The target is a pectinesterase inhibitor domain-containing protein from Japanese cedar, Cryptomeria japonica. The site is an almost entirely helical surface that mixes acidic, small polar and hydrophobic side chains.

Target sequence: MASYRSGLLCAIMFLAIHGGWAQTSDTISNACSNALYTHFCVSSLSKASGALEADLTQLSVIAVRLSSEVAKPVSRFIEKLKKRNPNVSALEDCSDLLKDTREQLHDSQSELKQLSNVNFMEYVEDVLTRLSGVETNQDTCLSGLKESNVPATLVSSVKDNTDNLTMLISDTLAVVSTLRQQGHI

The starting binder, 63 residues with two helices: MNTKEKLQELHKLLKESHAALRPGYMEKLKNSKGGADPAEIRKEYIETEYGIARAIRRELFFS

A model of the two together, with the target as the first chain:
């Protein structure tokens, strides 16, 4: 009796764990199929509200939204560093690059929310152009700091605060590229 | 090339574009003390990078 019940409970837990993971949206897996950071892409989208029920267009909106949400605290961090280091002109560059990133993400989200059969290719190509333009902004910021003869700890601090944003933008570019390839409204 | 390979190449070419443009931009900032607004120099640099990103993406995806 006890041995049978113990084996059944183990099988139920095994199925629940693997069944729950296997019930992660196939749409999320497909959306992330071209991502450089595939596990980060799937993990980030799976945690987002509404993503498990989303189609590819809705996942594209969610990906841009997540990137925009992460860009805000990164911008605030850079502004605090500027105030503490007023003689480091490379931090002005970082501030301008993050402002550009936030503006392009905002405009991308707006365009993706307005997708229709009439504007699909125009708007998706415009979003891909915007995301491509900002993809390396964080690396450009870091390169400028490395060239500015600042302490390595400042460079590491900026890297640590920008790495997730960099991965999210790269993943977002891949998600929107998949939307363009598959043509879903 | 498949879409993932195109995205890897895009990322690589954007990093190379940054490395190529950055020394000239830094020299412009260094030499701007007689006139040019550093904010305008930074804006021009960002707009140049955006234009290059647009061109590279078009080349890779509209072959």
């Amino acid at each position: 009796m006890a041995s049978y019940r113990s084996g059944l409970l183990c099988a139920i837990m095994f199925l629940a764990i693997h069944g729950g993971w296997a019930q992660t949206s196939d749409t999320i897996s497909n959306a992330c199929s071209n991502a450089l950071y595939t596990h980060f892409c799937v993990s980030s989208l799976s945690k987002a509200s509404g993503a498990l029920e989303a189609d590819l267009t809705q996942l594209s909106v969610i990906a841009v939204r997540l990137s925009s949400e992460v860009a805000k605290p990164v911008s605030r961090f850079i502004e605090k560093l500027k105030k503490r280091n007023p003689n480091v002109s490379a931090l002005e560059d970082c501030s301008d690059l993050l402002k550009d990133t936030r503006e392009q993400l905002h405009d991308s989200q707006s365009e993706l929310k307005q997708l229709s059969n009439v504007n699909f290719m125009e708007y998706v190509e415009d979003v891909l152009t915007r995301l491509s333009g900002v993809e390396t902004n964080q690396d450009t910021c870091l390169s400028g700091l490395k060239e500015s003869n600042v302490p390595a700890t400042l460079v590491s601090s900026v890297k640590d605060n920008t790495d997730n944003l960099t991965m999210l933008i790269s993943d977002t570019l891949a998600v929107v590229s998949t939307l363009r390839q598959q043509g879903h409204i | 090339m498949n879409t993932k390979e195109k995205l890897q190449e895009l990322h690589k070419l954007l990093k190379e574009s940054h490395a190529a443009l950055r020394p000239g931009y830094m020299e412009k900032l260094k030499n701007s003390k007689g006139g040019a607004d550093p904010a305008e120099i930074r804006k021009e640099y960002i707009e140049t990078e955006y234009g290059i990103a647009r061109a590279i993406r078009r080349e890779l995806f509209f072959s």

Nothing here is measured: structures and binding outcomes alike are computational predictions. Each variant makes one swap in the binder and is compared with the incumbent, the best design so far.

Q: How would Y45F change the binder's engagement with the target?

A: It leaves predicted engagement about the same. Tyrosine and phenylalanine at this second-helix position both just graze target T140, suggesting that the hydroxyl contributes little. The starting design remains the incumbent.

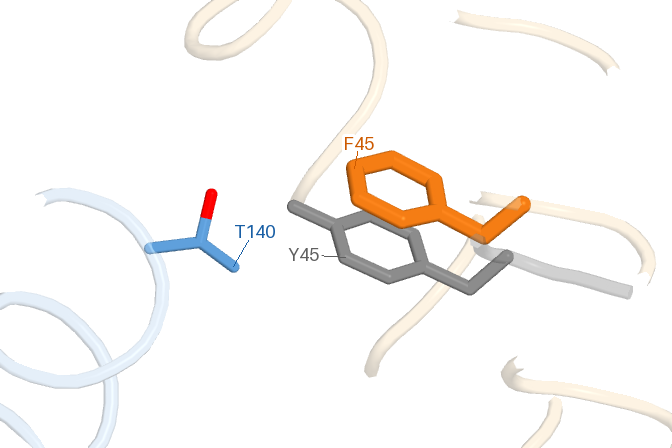
Y45F beside target T140, with the old side chain gray, the new one orange and target residues blue. Dashes in these pictures mark polar contacts in a single prediction; some don't hold up in repeat predictions, and the text doesn't count them.

Q: Does the R42Y variant retain less predicted affinity than the incumbent?

A: Yes, it retains less. On the binder's second helix, R42 forms salt bridges with target D93 and D96. Tyrosine has no positive charge to offer them, a likely reason for the loss, though the variant cannot be placed reliably on the target. R42 stays.

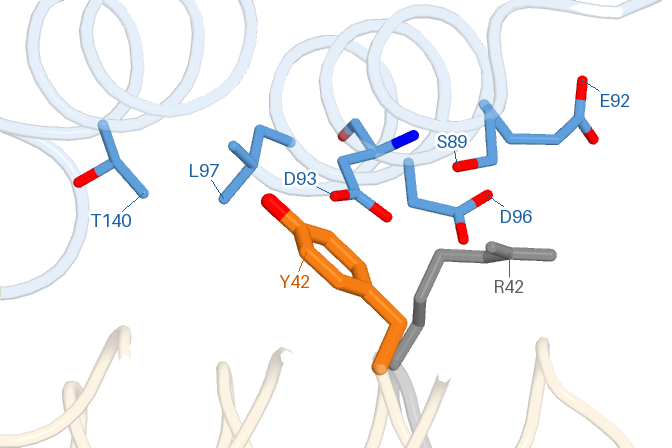
R42Y overlaid on the earlier design's pose, near target D93, D96 and L97.

Q: Were the binder to carry L10Y, how would it fare against the target?

A: Far worse than the incumbent, by prediction. L10, on the binder's first helix, only brushes target S132 and L173. No dependable pose emerges for tyrosine, but its bulky, polar-tipped ring may crowd the interface or disturb the binder's own packing. Leucine is kept.

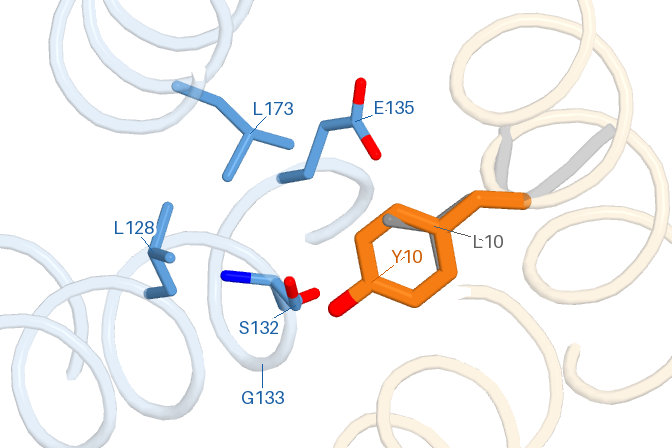
L10Y overlaid on the earlier design's pose, near target S132, E135 and L173.

Q: Which word fits the L10F variant's predicted binding: stronger or weaker?

A: Weaker. Leucine's light touch on target S132 and L173 again gives way to an uncertain pose, and the swap is dropped. Both rings lose, which suggests a problem of size or shape, with tyrosine's hydroxyl perhaps adding to the cost.

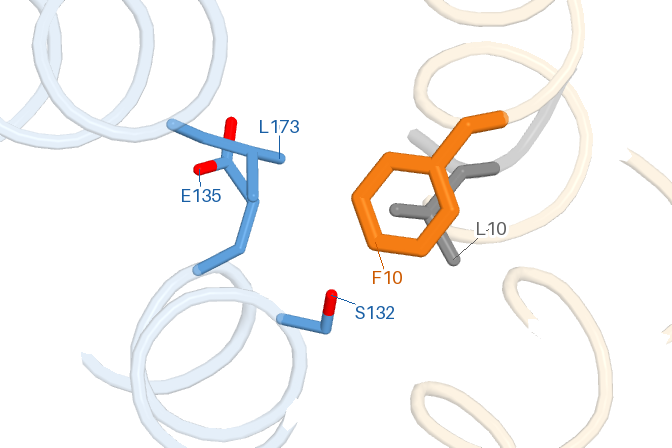
L10F with target S132, E135 and L173.

Q: Is the binder worse than the incumbent after A53L?

A: Yes, it is predicted to bind worse. A53, on the binder's second helix, rests against target S132. The leucine variant has no trustworthy placement, but a space suited to a methyl group may be too tight for a branched chain. Alanine remains.

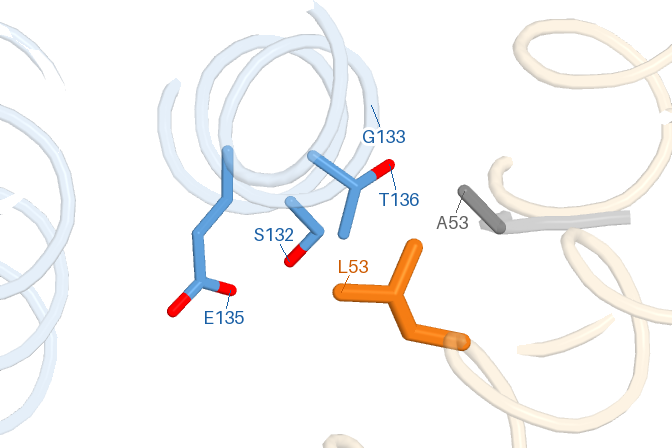
A53L with target S132, G133, E135 and T136.

Q: What would T3K do to the binder's engagement with the target?

A: It weakens modelled engagement. T3 lies against target N34 near the start of the binder's first helix. Lysine adds length and charge, but its contacts are unresolved and cannot tell us which matters. Threonine is retained.

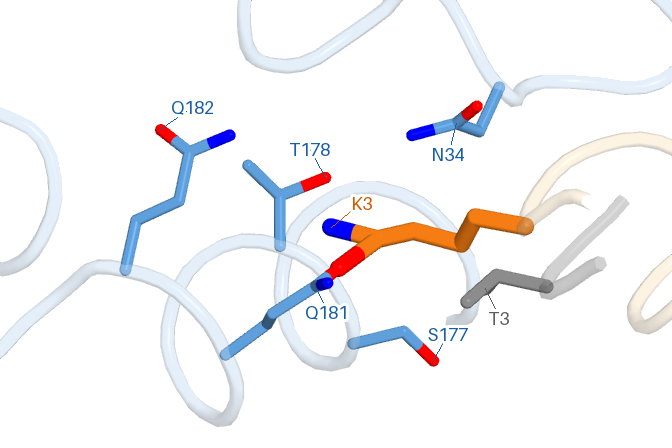
T3K with target N34, S177 and Q181.

Q: Does the Y25N variant hold less predicted affinity than the incumbent?

A: Yes, far less. Y25, on the binder's first helix, has no steady target contact in the incumbent, and the asparagine variant has no reliable pose, so contacts do not explain the loss. The ring may support the binder's own shape. Y25 stays.

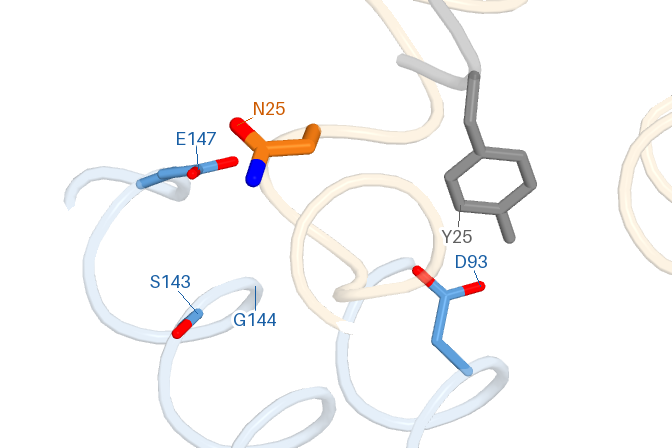
Y25N overlaid on the earlier design's pose, near target S143, G144 and E147.

Q: If the binder carried R22F, how would it fare relative to the incumbent?

A: It is expected to do far better. R22, on the binder's first helix, makes a salt bridge with target E147, whereas phenylalanine lies across target T140, S143, G144 and E147. Glycine leaves a helix surface open, and covering it with a flat ring plausibly outweighs an exposed ion pair. Elsewhere, binder K4 trades a hydrogen bond to target A35 for one to N34, and binder R42 packs against target D96. R22F is carried forward.

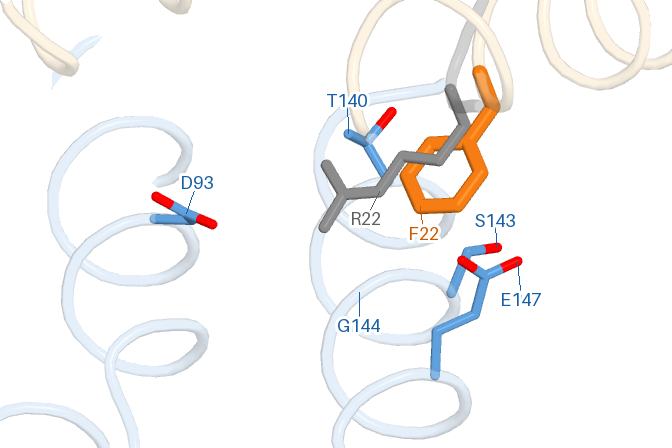
R22F with target T140, S143, G144 and E147.

Q: Stronger or weaker: which describes the A53M variant's computed binding?

A: Weaker, by a wide margin. Alanine's contact with target S132 is replaced by no dependable pose. Flexible methionine loses as branched leucine did, supporting the inference that there is little room here. A53 is kept.

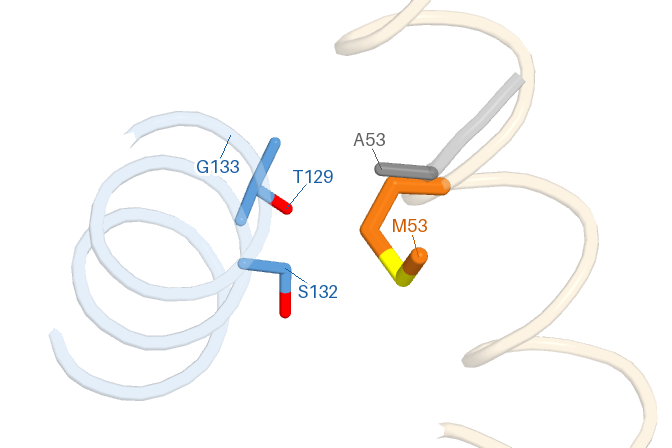
A53M with target T129, S132 and G133.

Q: Does P38R make this a worse binder than the incumbent?

A: No, it is predicted to bind far better. P38, on the binder's second helix, makes no lasting target contact. Arginine reaches target S89 and D93 and forms a salt bridge with the latter, while binder M26 gains contact with target E147. Charge pairing probably helps, and removing proline may also suit the helix. P38R joins R22F in the incumbent.

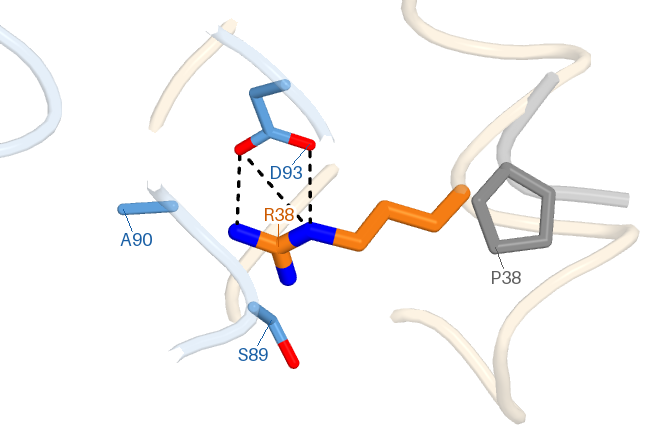
P38R with target S89, A90 and D93.

Q: How would L14I alter engagement with the target?

A: It weakens predicted engagement. L14, on the binder's first helix, touches target S132 and E135. Isoleucine keeps only S132, and binder R57 loses its own contact with that serine. Since the two side chains are isomers, branching closer to the backbone probably fits less well. Leucine stays.

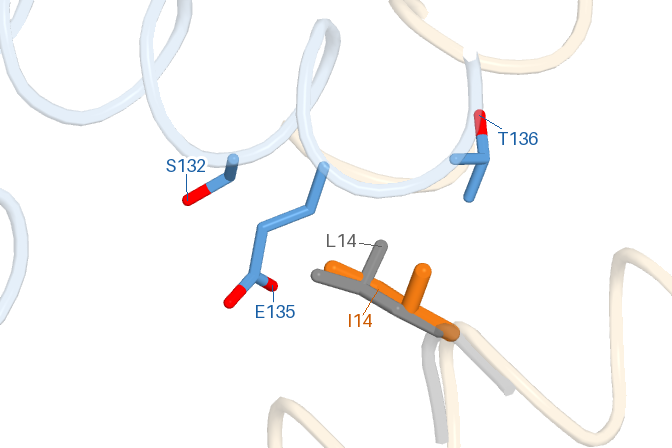
L14I with target S132, E135 and T136.

Q: Does the R38N variant retain less computed affinity than the incumbent?

A: Yes, it retains less. Short, neutral asparagine gives up arginine's packing against target S89 and D93, along with the salt bridge. This suggests that the earlier gain owes something to arginine itself, beyond the removal of proline. R38 remains.

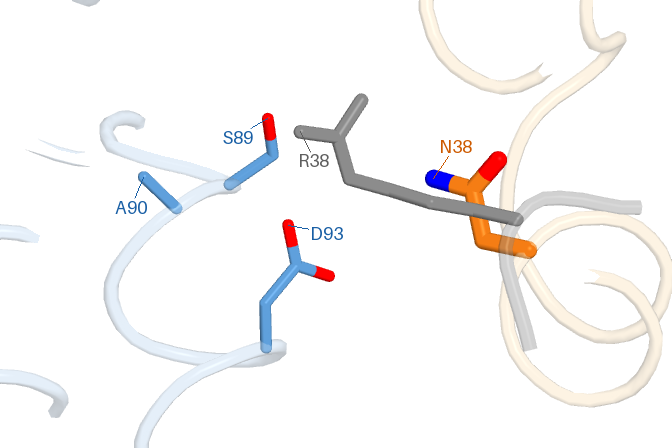
R38N with target S89, A90 and D93.

Q: Were the binder to carry R57V, how would it compare with the incumbent?

A: It is predicted to fare better. R57, on the binder's second helix, forms a salt bridge with target E125 and touches L128 and S132, but also sits near the target's positive R180. Valine nestles against target E125 and L128 without that repulsion, which may more than repay the lost bridge.

Other contacts shift too, so the cause may be distributed. Binder T3 and E49 gain packing on target S177 and T136 respectively, and binder H18 gains a hydrogen bond to target S143, while binder K4 and H11 lose some contacts. R57V is carried forward.

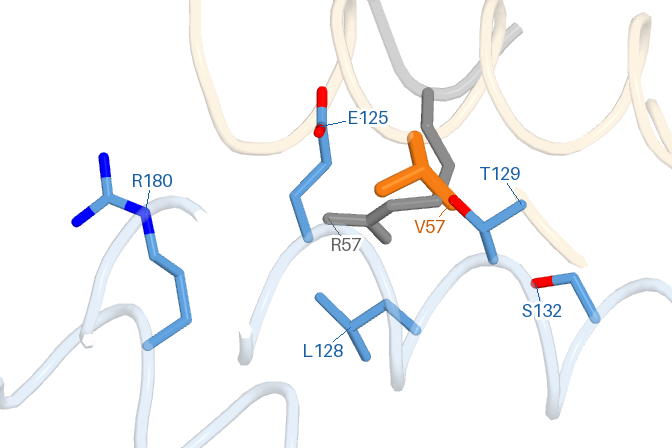
R57V with target E125, L128 and R180.

Q: Is the word for the K4Q variant's predicted binding stronger or weaker?

A: Neither; it is about equal. Lysine and glutamine both lean on target N34 from the binder's first helix, so the charge appears dispensable. The incumbent keeps K4.

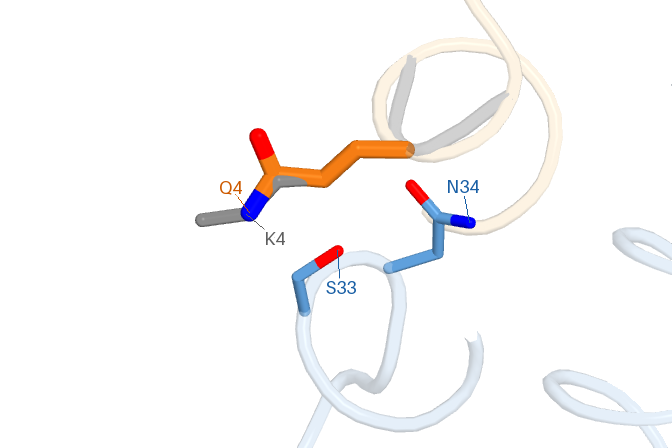
K4Q with target S33 and N34.

Q: Is this a worse binder after T3I than the incumbent is?

A: No, its modelled binding is about the same. Isoleucine keeps threonine's contacts with target N34 and S177 and adds Q181. Binder H11 gains contact with target S170, while binder F61 loses its packing on target R180, so the changes may offset each other. T3 stays.

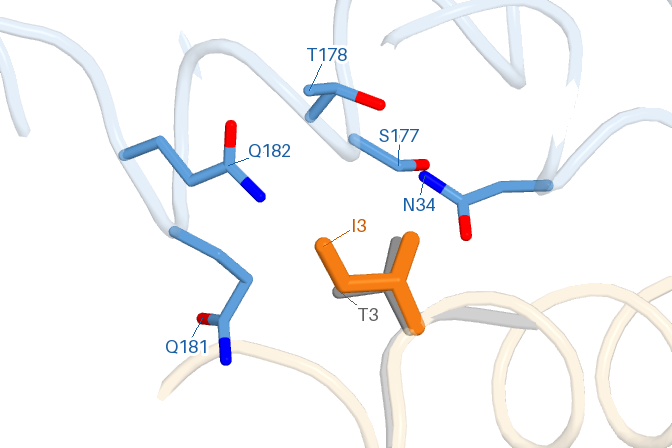
T3I with target N34, S177 and Q181.

Q: How would K4H change the binder's engagement with the target?

A: Predicted engagement is essentially unchanged. Histidine touches target N34 as lysine does and adds a hydrogen bond to its backbone. That bond may merely replace one with water, and the swap is not adopted.

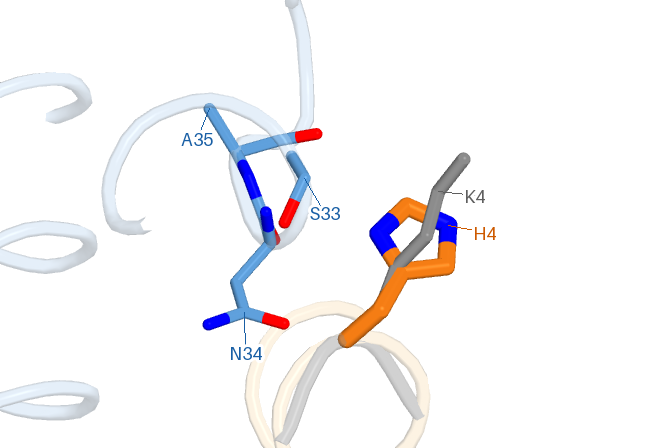
K4H with target S33, N34 and A35.

Q: Does the K4R variant keep less predicted affinity than the incumbent?

A: No, it keeps about the same. Arginine preserves both lysine's charge and its contact with target N34, without finding a new partner. K4 remains.

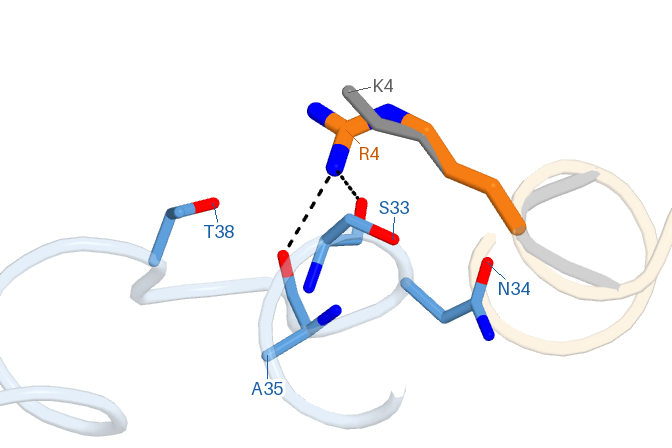
K4R with target S33, N34, A35 and T38.

Q: With K33R, how would the binder fare against the target?

A: It is expected to be on par with the incumbent. Position 33 lies in the loop between the binder's helices, where neither side chain holds on to the target, consistent with a neutral result. The swap is not kept.

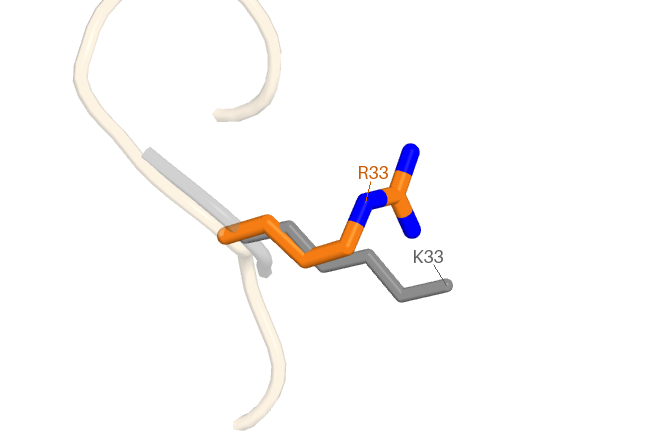
K33R, with no target residue close enough to be drawn.

The best design overall carries R22F/P38R/R57V. Its interface is modelled with confidence, and it is predicted to bind far better than the start.

Final sequence: MNTKEKLQELHKLLKESHAALFPGYMEKLKNSKGGADRAEIRKEYIETEYGIARAIVRELFFS

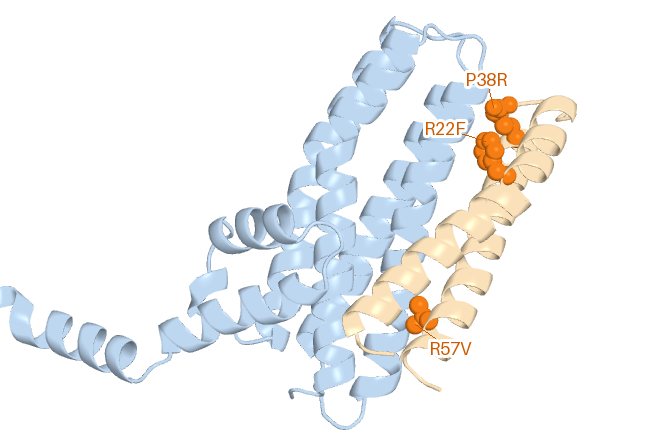
The whole final complex, with the target pale blue, the binder pale orange and side chains that differ from the start as orange spheres.

The predictions favor a binder that matches this target patch by patch. Binder position 22 does best with phenylalanine over target S143, G144 and E147, while arginines at binder positions 38 and 42 suit the target's acidic D93 and D96. At binder position 57, a compact hydrophobic side chain against target E125 and L128 is preferred to a positive charge near target R180. Binder L7, F61 and F62 supply further modelled packing, though no swap tests them.

The predictions also favor keeping binder L10, L14 and A53 around target S132, and keeping binder Y25, which touches target T140 in the final complex. Within the binder, they argue against aromatic rings at 10, isoleucine at 14, larger side chains at 53, asparagine at 25, lysine at 3 and neutral replacements at 38 or 42. Positions 4 and 33 tolerate the swaps tried, as position 3 tolerates isoleucine, but none of these brings a predicted gain.